# Fitting a minibinder to an elongation factor domain

How does a small protein grip a surface that is partly oily and partly polar? This site presents exposed aromatic and aliphatic side chains beside a strand edge with backbone groups available for hydrogen bonding. A binder has to cover the former and satisfy the latter while keeping its own fold.

The target is an elongation factor EFG domain-containing protein from Ecdysozoa, possibly a single domain of it.

Target sequence: MGKWQVLEPIMNVEVSCPSEYQGELIGQVSRRNGVLISTDDSNNWFTINAEVPLNDMFGFATELRSSTQGKGDYTMEYCRYSPARADLTQHLIEQYNQQLEANRLMKKKNK

The 69-residue starting binder meets it with a helix and three strands.

Starting sequence: SEEEEEEAKEIVRRAQRIMDALESALEYAKRNGLKAKDGIYYIRIGIFLSIIILSADKEKFSTVILKPN

Modelled complex:
């Protein structure tokens, strides 16, 4: 008998901007549950390397551009999975069940 | 295992592409006064099943990955 492990992806995120915006970057990464690995501030350019759950990265590109007047940029790549946070697990299971019922009622067969 | 790690990378890569596309679509809808729709997506690769949920009015993307024990 198998039980399911519920996991969420953790991403390695590298964010940079002109140094005058470093407060905005630090705040945004912190609010998104990021764990700071390192920072660098050289040549008036500030860079954060952080680990951030993928689930907390939605809207980051838009927020970064807005708060840095279009000058901030970032990349991210898979780092690992971790057990999904309990509140995330509960909400996603509930949403999944609601959508499954809605799809059943609509009788969709598409990909 | 190495196969599991490659499968995990591929699921995450697909989830990232979906996230980027949905964020772009939501941004486009907001700028043009259109209403974006909620969505739920399923991806299966090997032993993993990924469930991806977009709540457009809350501007929230959520994904979990189910792995058998």

All structures here are modeled, and every verdict on binding is a prediction from those models, not a measurement. Each candidate is compared with the working design, the best so far. Substitutions always belong to the binder and arrive in groups, so explanations are inferences that cannot single out one change.

## E27Q/F61Q/S62K/K67R

This candidate is predicted to be highly damaging. In the working design, binder F61 rests against target F58, while binder K67 pairs its backbone with target Q5. Arginine could preserve that pairing, but glutamine is a poor substitute for an aromatic ring. The candidate has no reliable bound model, so its new contacts are unknown.

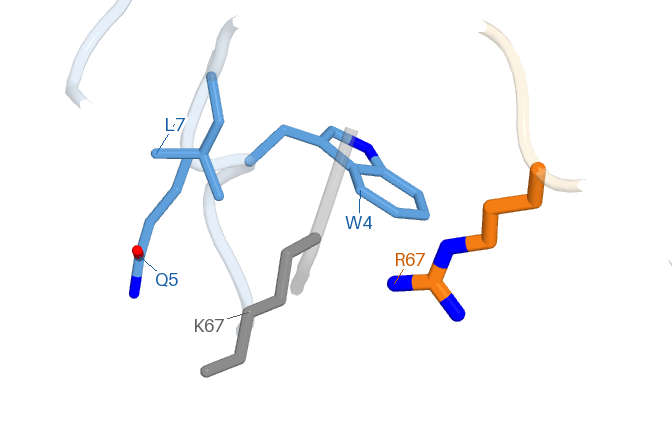
K67R overlaid on the earlier pose near target W4, Q5 and L7, with the old side chain gray, the new one orange and target residues blue. Here and below, any dashes link polar atoms that lie close in one sampled model; only those that persist from model to model count as bonds in the text.

## E23A/I40V/I65L/N69S

A large drop in affinity is expected here. Binder E23 hydrogen-bonds to target T62 and the backbone of target G59, which alanine's side chain cannot do. Leucine also reshapes binder position 65, against target P9 and Y81, and generally favors strands less than isoleucine. The complex is too uncertain to show which change matters.

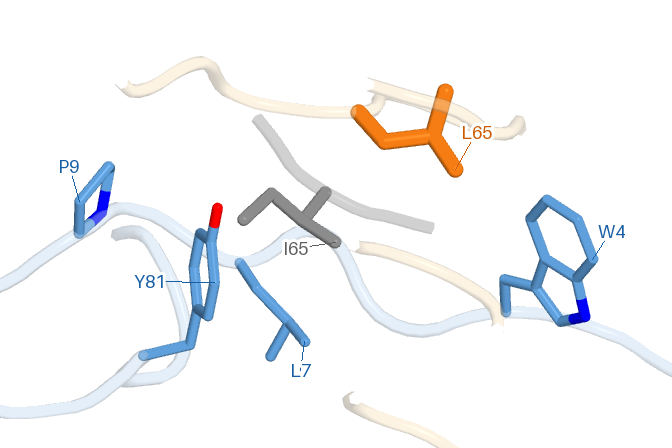
I65L beside target W4, L7, P9 and Y81.

## E23R/K60R/F61V/K67Q

These substitutions are expected to reduce affinity sharply, and the binder's placement becomes uncertain. Arginine turns the hydrogen-bond acceptor at binder position 23 into a longer, positive donor. Valine removes the binder ring next to target F58. Both changes could disturb the same small patch.

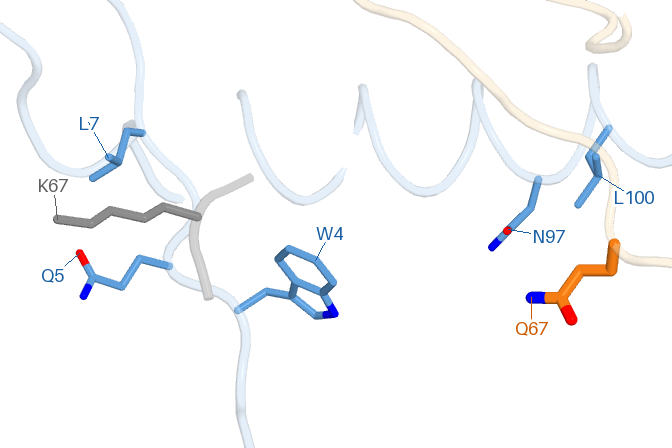
K67Q overlaid on the earlier pose near target W4, Q5 and L7.

## A8G/I47Q/I53V/S62I

The prediction is severely damaging, with no dependable bound arrangement. Binder A8 lies against target Y81, and glycine would remove its methyl group and may loosen the helix. Binder I53 contacts target L92 and Q95, and valine shortens it without offering a polar group in return.

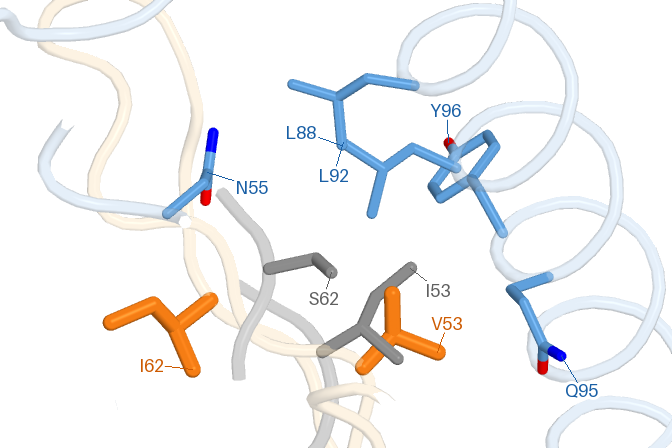
S62I and I53V overlaid on the earlier pose near target N55, L88, L92 and Q95.

## Y42F/K60Y/S62V/I65M

Expected affinity falls steeply for this group. Binder Y42 leans on target Y96, and phenylalanine keeps the ring but drops the hydroxyl. Methionine replaces binder I65 with a more flexible chain, perhaps a poorer brace against target P9 and Y81. No trustworthy model confirms either effect.

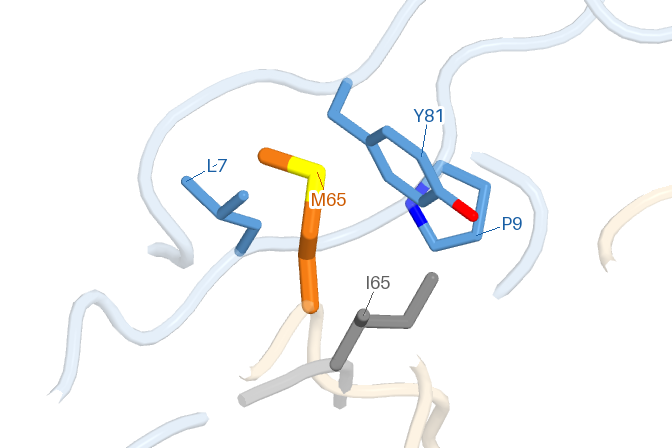
I65M overlaid on the earlier pose near target L7, P9 and Y81.

## L26V/I45L/I53M/S55D

This combination is predicted to do major damage, leaving the binding geometry unresolved. Valine may fall short of target F58, which binder L26 reaches, and methionine changes the shape presented to target L92 and Q95. Binder I45 and S55 make no consistent target contact, so their replacements could act through the fold.

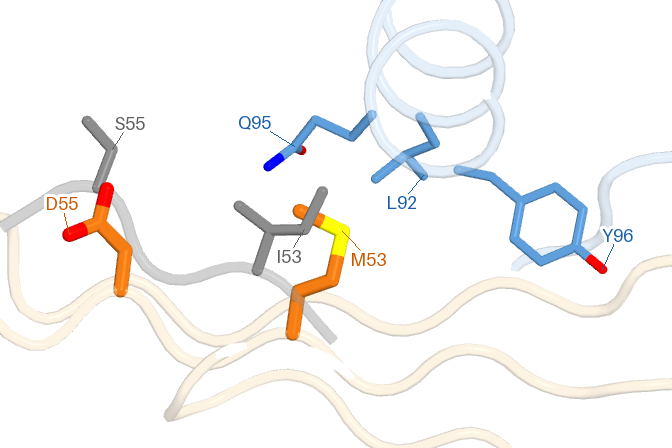
I53M and S55D with target L92, Q95 and Y96.

## I11R/E23H/E59K/T63I

Affinity is expected to be much lower, and no convincing complex emerges. Histidine may not reproduce the hydrogen bonds from binder E23 to target G59 and T62. Binder T63, beside target P9 and N55, becomes bulkier and loses its hydroxyl. The group also shifts the binder's charge toward positive.

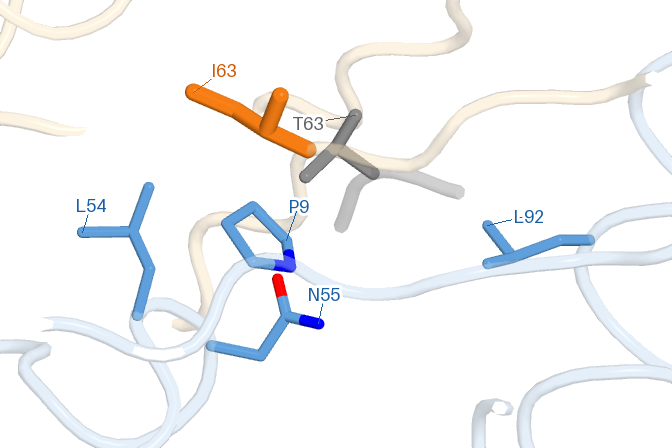
T63I among target P9, L54 and N55.

## A8N/A15I/E23R/L26Y

The helix changes in this candidate are predicted to be very damaging. All put larger side chains on the face that meets the target: asparagine by target Y81, isoleucine by target L54, and arginine and tyrosine by target F58. Crowding is plausible, though the model is too unsure to show it.

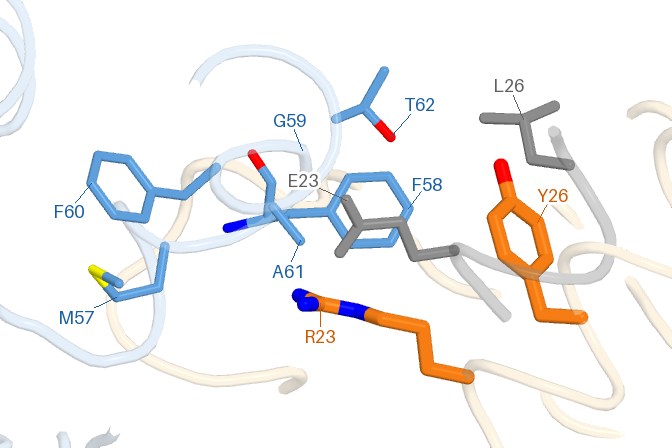
E23R and L26Y overlaid on the earlier pose near target F58, G59 and T62.

## Y41V/Y42F/T63V/P68L

Here the expected effect is a heavy loss of affinity, with no settled position for the binder. Binder P68 sits against target W4, and leucine gives up the rigid ring that often suits a tryptophan neighbor. Binder positions 41, 42 and 63 all lose hydroxyls, although Y41 has no lasting target contact to explain an effect.

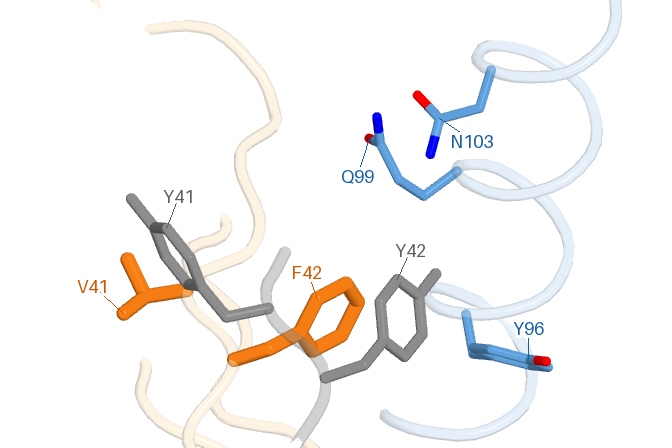
Y42F and Y41V overlaid on the earlier pose near target Y96, Q99 and N103.

## Q16K/L22V/E27R/Y42H

This set is predicted to be strongly damaging. Binder Q16 lies against target M11 and M76, a nonpolar setting that may not suit lysine's charge. Histidine also offers target Y96 a smaller ring than binder Y42 does. The new contacts cannot be read with confidence.

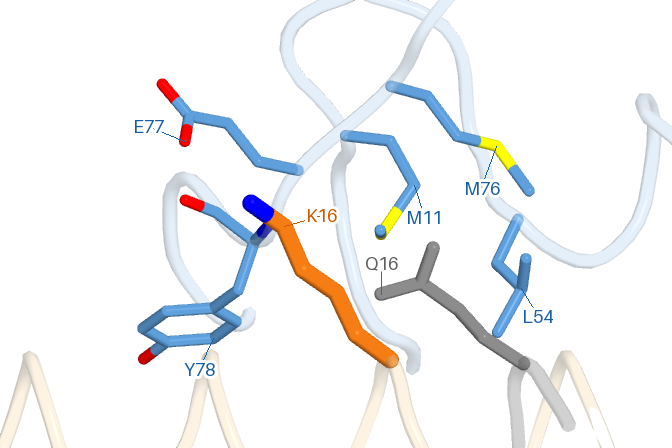
Q16K overlaid on the earlier pose near target M11, L54 and M76.

## Q16V/I40L/K60R/S62T

This candidate is expected to enhance affinity greatly, and it becomes the working design. Where binder Q16 met target M11 and M76, V16 meets target L54 and M76. A compact hydrocarbon plausibly suits that oily patch better than an amide.

The other contacts explain little. Binder L40 has less contact with target Q99 than isoleucine did, R60 still only grazes target F58, and T62 remains at the fringe of target N55 and L88. K60R also appeared in a candidate that fared poorly, a reminder that a group's outcome need not describe each member.

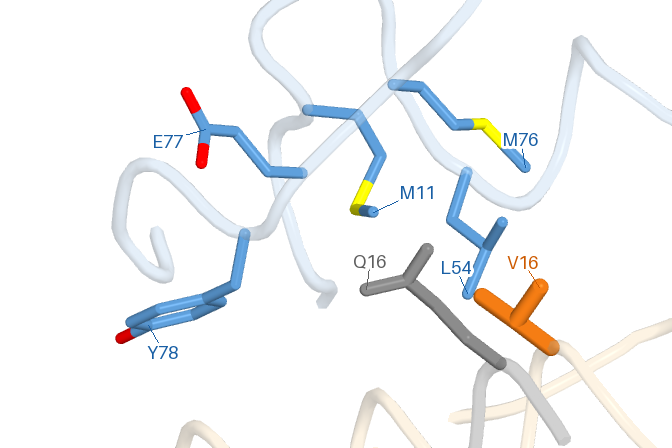
Q16V beside target M11, L54 and M76.

## E23R/E27Q/F48S/V64T

Against the updated working design, these substitutions are expected to reduce affinity drastically. Binder E23 and E27 both hydrogen-bond to target T62, and both lose their carboxylates. Serine removes the ring that binder F48 sets against target Y81, while threonine puts a hydroxyl by nonpolar target V6 and L92. Any could contribute, and no reliable complex remains.

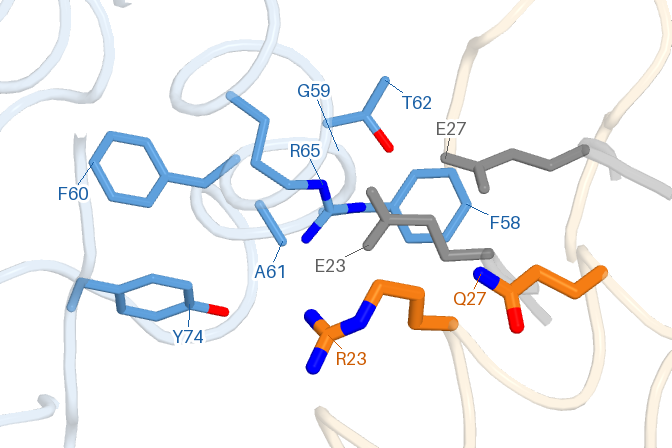
E23R and E27Q overlaid on the earlier pose near target F58, G59 and T62.

## K9R/A15M/Y42E/I53S

This group is predicted to be advantageous, and it is carried forward in the working design. Binder A15 only brushed target L54, whereas M15 reaches both target P9 and L54, apparently filling spare room. Binder Y42 had little remaining contact with target Y96, but E42 lies against it and forms a hydrogen bond. Binder S53 trades isoleucine's packing against target L92 and Q95 for a hydrogen bond to Q95.

Binder R9 keeps lysine's contact with target Y78. Elsewhere, binder L40 settles against target Y96 and Q99, and binder T63 loses target P9. The pattern suggests that this target helix welcomes well-placed polar partners.

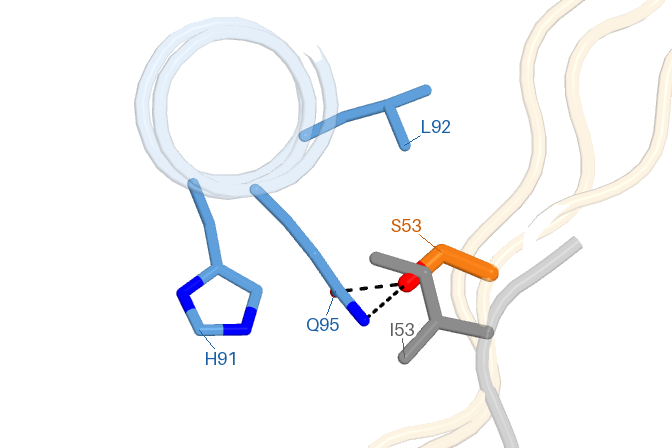
I53S beside target H91, L92 and Q95.

## V12E/E42D/I51K/R60I

Severe damage is predicted, with no credible placement of the binder. Binder V12 nestles among target P9, M11 and Y78, and binder I51 covers target L92 and Y96. Burying charges in either place is likely to be costly. Aspartate may also be too short to keep the hydrogen bond from binder E42 to target Y96.

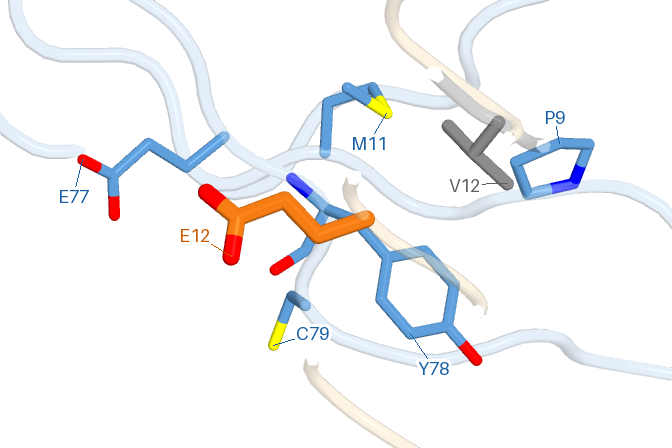
V12E overlaid on the earlier pose near target P9, M11 and Y78.

## E27D/I47V/E59D/N69Y

These changes are expected to cut affinity substantially. Binder N69 pairs its backbone with target K3, and a bulky tyrosine might disturb that end of the strand. The other substitutions shorten side chains that hardly meet the target. With the new complex unresolved, the contacts do not account for so large an effect.

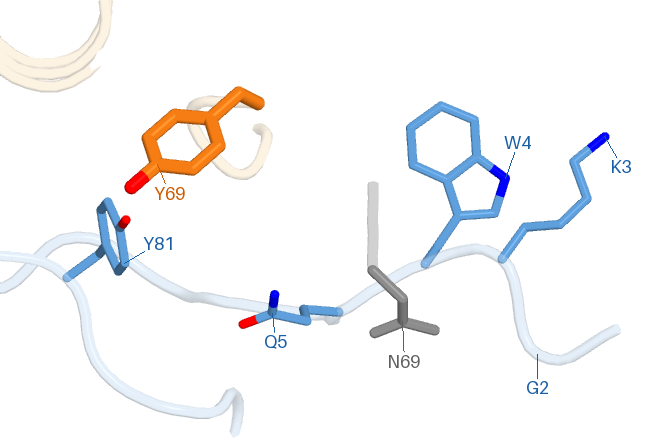
N69Y overlaid on the earlier pose near target K3, W4 and Q5.

## M19G/L40A/F61L/V64I

The candidate is predicted to be deeply damaging, and its bound model is unreliable. Binder M19 spans target L54, M57 and F58, so glycine would leave a gap and could weaken the helix. Alanine strips most of binder L40 from target Y96 and Q99, and leucine replaces the binder ring beside target F58.

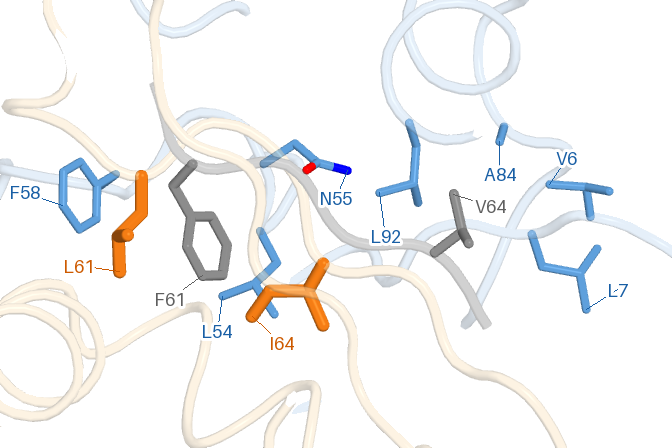
V64I and F61L overlaid on the earlier pose near target V6, F58 and L92.

## E5V/L26Y/L54H/N69L

Far weaker affinity is expected, without a well-defined complex. Binder L26 and binder L54 both press against target F58. Tyrosine and histidine bring flat, more polar groups that may fit this cluster poorly. Leucine also replaces binder N69 next to target K3.

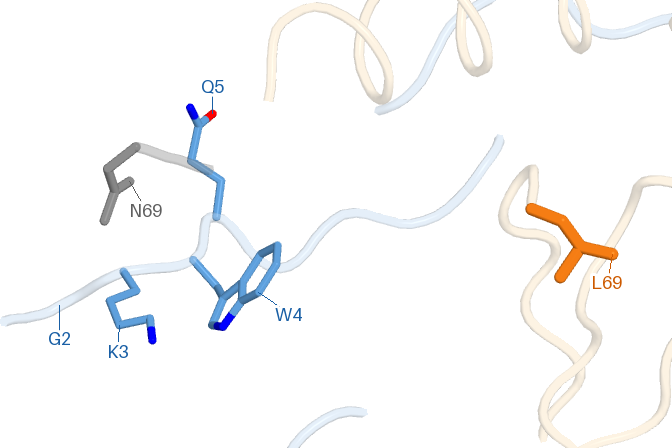
N69L overlaid on the earlier pose near target K3, W4 and Q5.

## V12T/M19K/T63G/I65L

This combination is predicted to be extremely damaging, and its contacts cannot be assigned. Threonine and lysine add polarity where binder V12 and M19 cover nonpolar target surface. Glycine may loosen the strand where binder T63 bonds to target N55, and leucine reshapes the binder side chain against target L7 and P9.

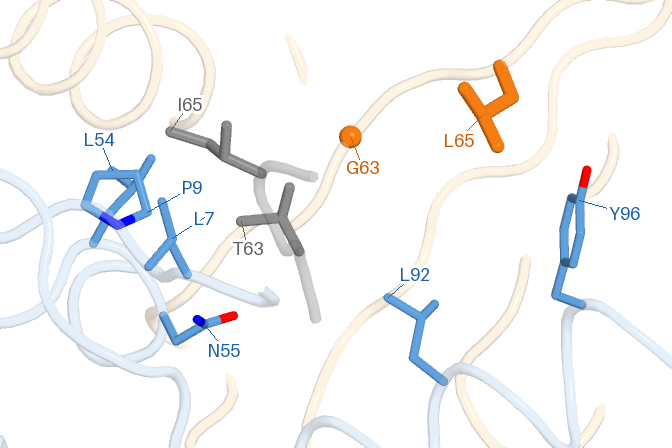
I65L and T63G overlaid on the earlier pose near target L7, P9 and N55.

## L26S/E59K/V64I/L66K

These substitutions are expected to reduce affinity by a wide margin. Binder S26 and K59 have no consistent target contact, and the unchanged binder E23 and L54 lose their packing against target F58. Binder V16 also parts from target L54, though binder L40 gains target Q95.

The strand pairing appears to slip. Binder I64 and K66 now bond to the backbones of target L7 and Q5, previously the partners of binder I65 and K67. Position 64 leaves target V6 and L92 for target Y81, and position 66 no longer covers target W4 and V6. Backbone pairing alone seems insufficient when the side chains lose their usual partners.

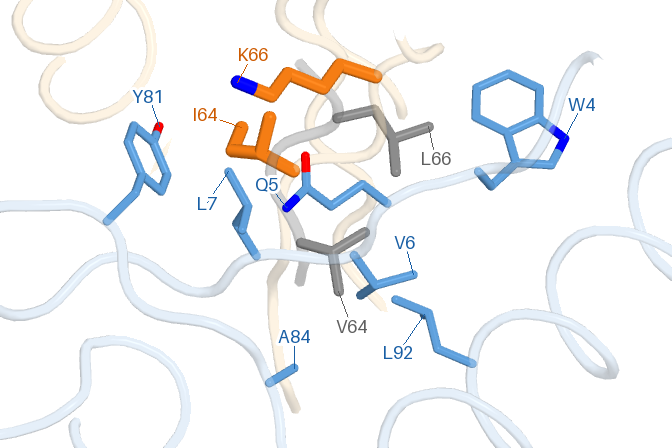
V64I and L66K among target W4, Q5, V6, L7 and Y81.

## The resulting design

The best design combines Q16V/I40L/K60R/S62T with K9R/A15M/Y42E/I53S. Its interface is modeled with confidence, and its predicted affinity is far better than that of the start.

Final sequence: SEEEEEEAREIVRRMVRIMDALESALEYAKRNGLKAKDGLYEIRIGIFLSIISLSADKERFTTVILKPN

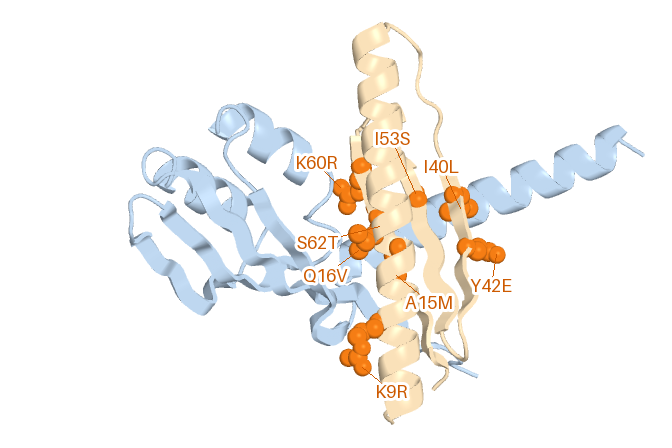
The whole final complex, with the target pale blue, the binder pale orange and side chains that differ from the start as orange spheres.

## What this target wants

The predictions favor a binder strand paired with the target's edge: binder I65, K67 and N69 bond to the backbones of target L7, Q5 and K3. Nonpolar binder V64, L66 and P68 cover target W4, V6 and L92 alongside that pairing.

On the binder helix, they favor small A8 by target Y78 and Y81, and hydrophobic V12, M15, V16 and M19 across the patch around target P9, M11, L54 and M76. Target F58 is best surrounded by binder M19, L26, L54 and F61, with binder E23 accepting hydrogen bonds nearby at target G59 and T62. Binder F48 supplies a ring against target Y81.

The target helix bearing L92, Q95, Y96 and Q99 appears to prefer mixed chemistry: binder L40 and I51 for packing, and binder E42 and S53 for hydrogen bonds.

The predictions disfavor groups that put charge into the nonpolar patches, strip side chains from around target F58, replace binder E23, or reshape the paired strand at positions 63 to 69. Because no substitution is tested alone, these preferences are firmer for regions than for individual residues.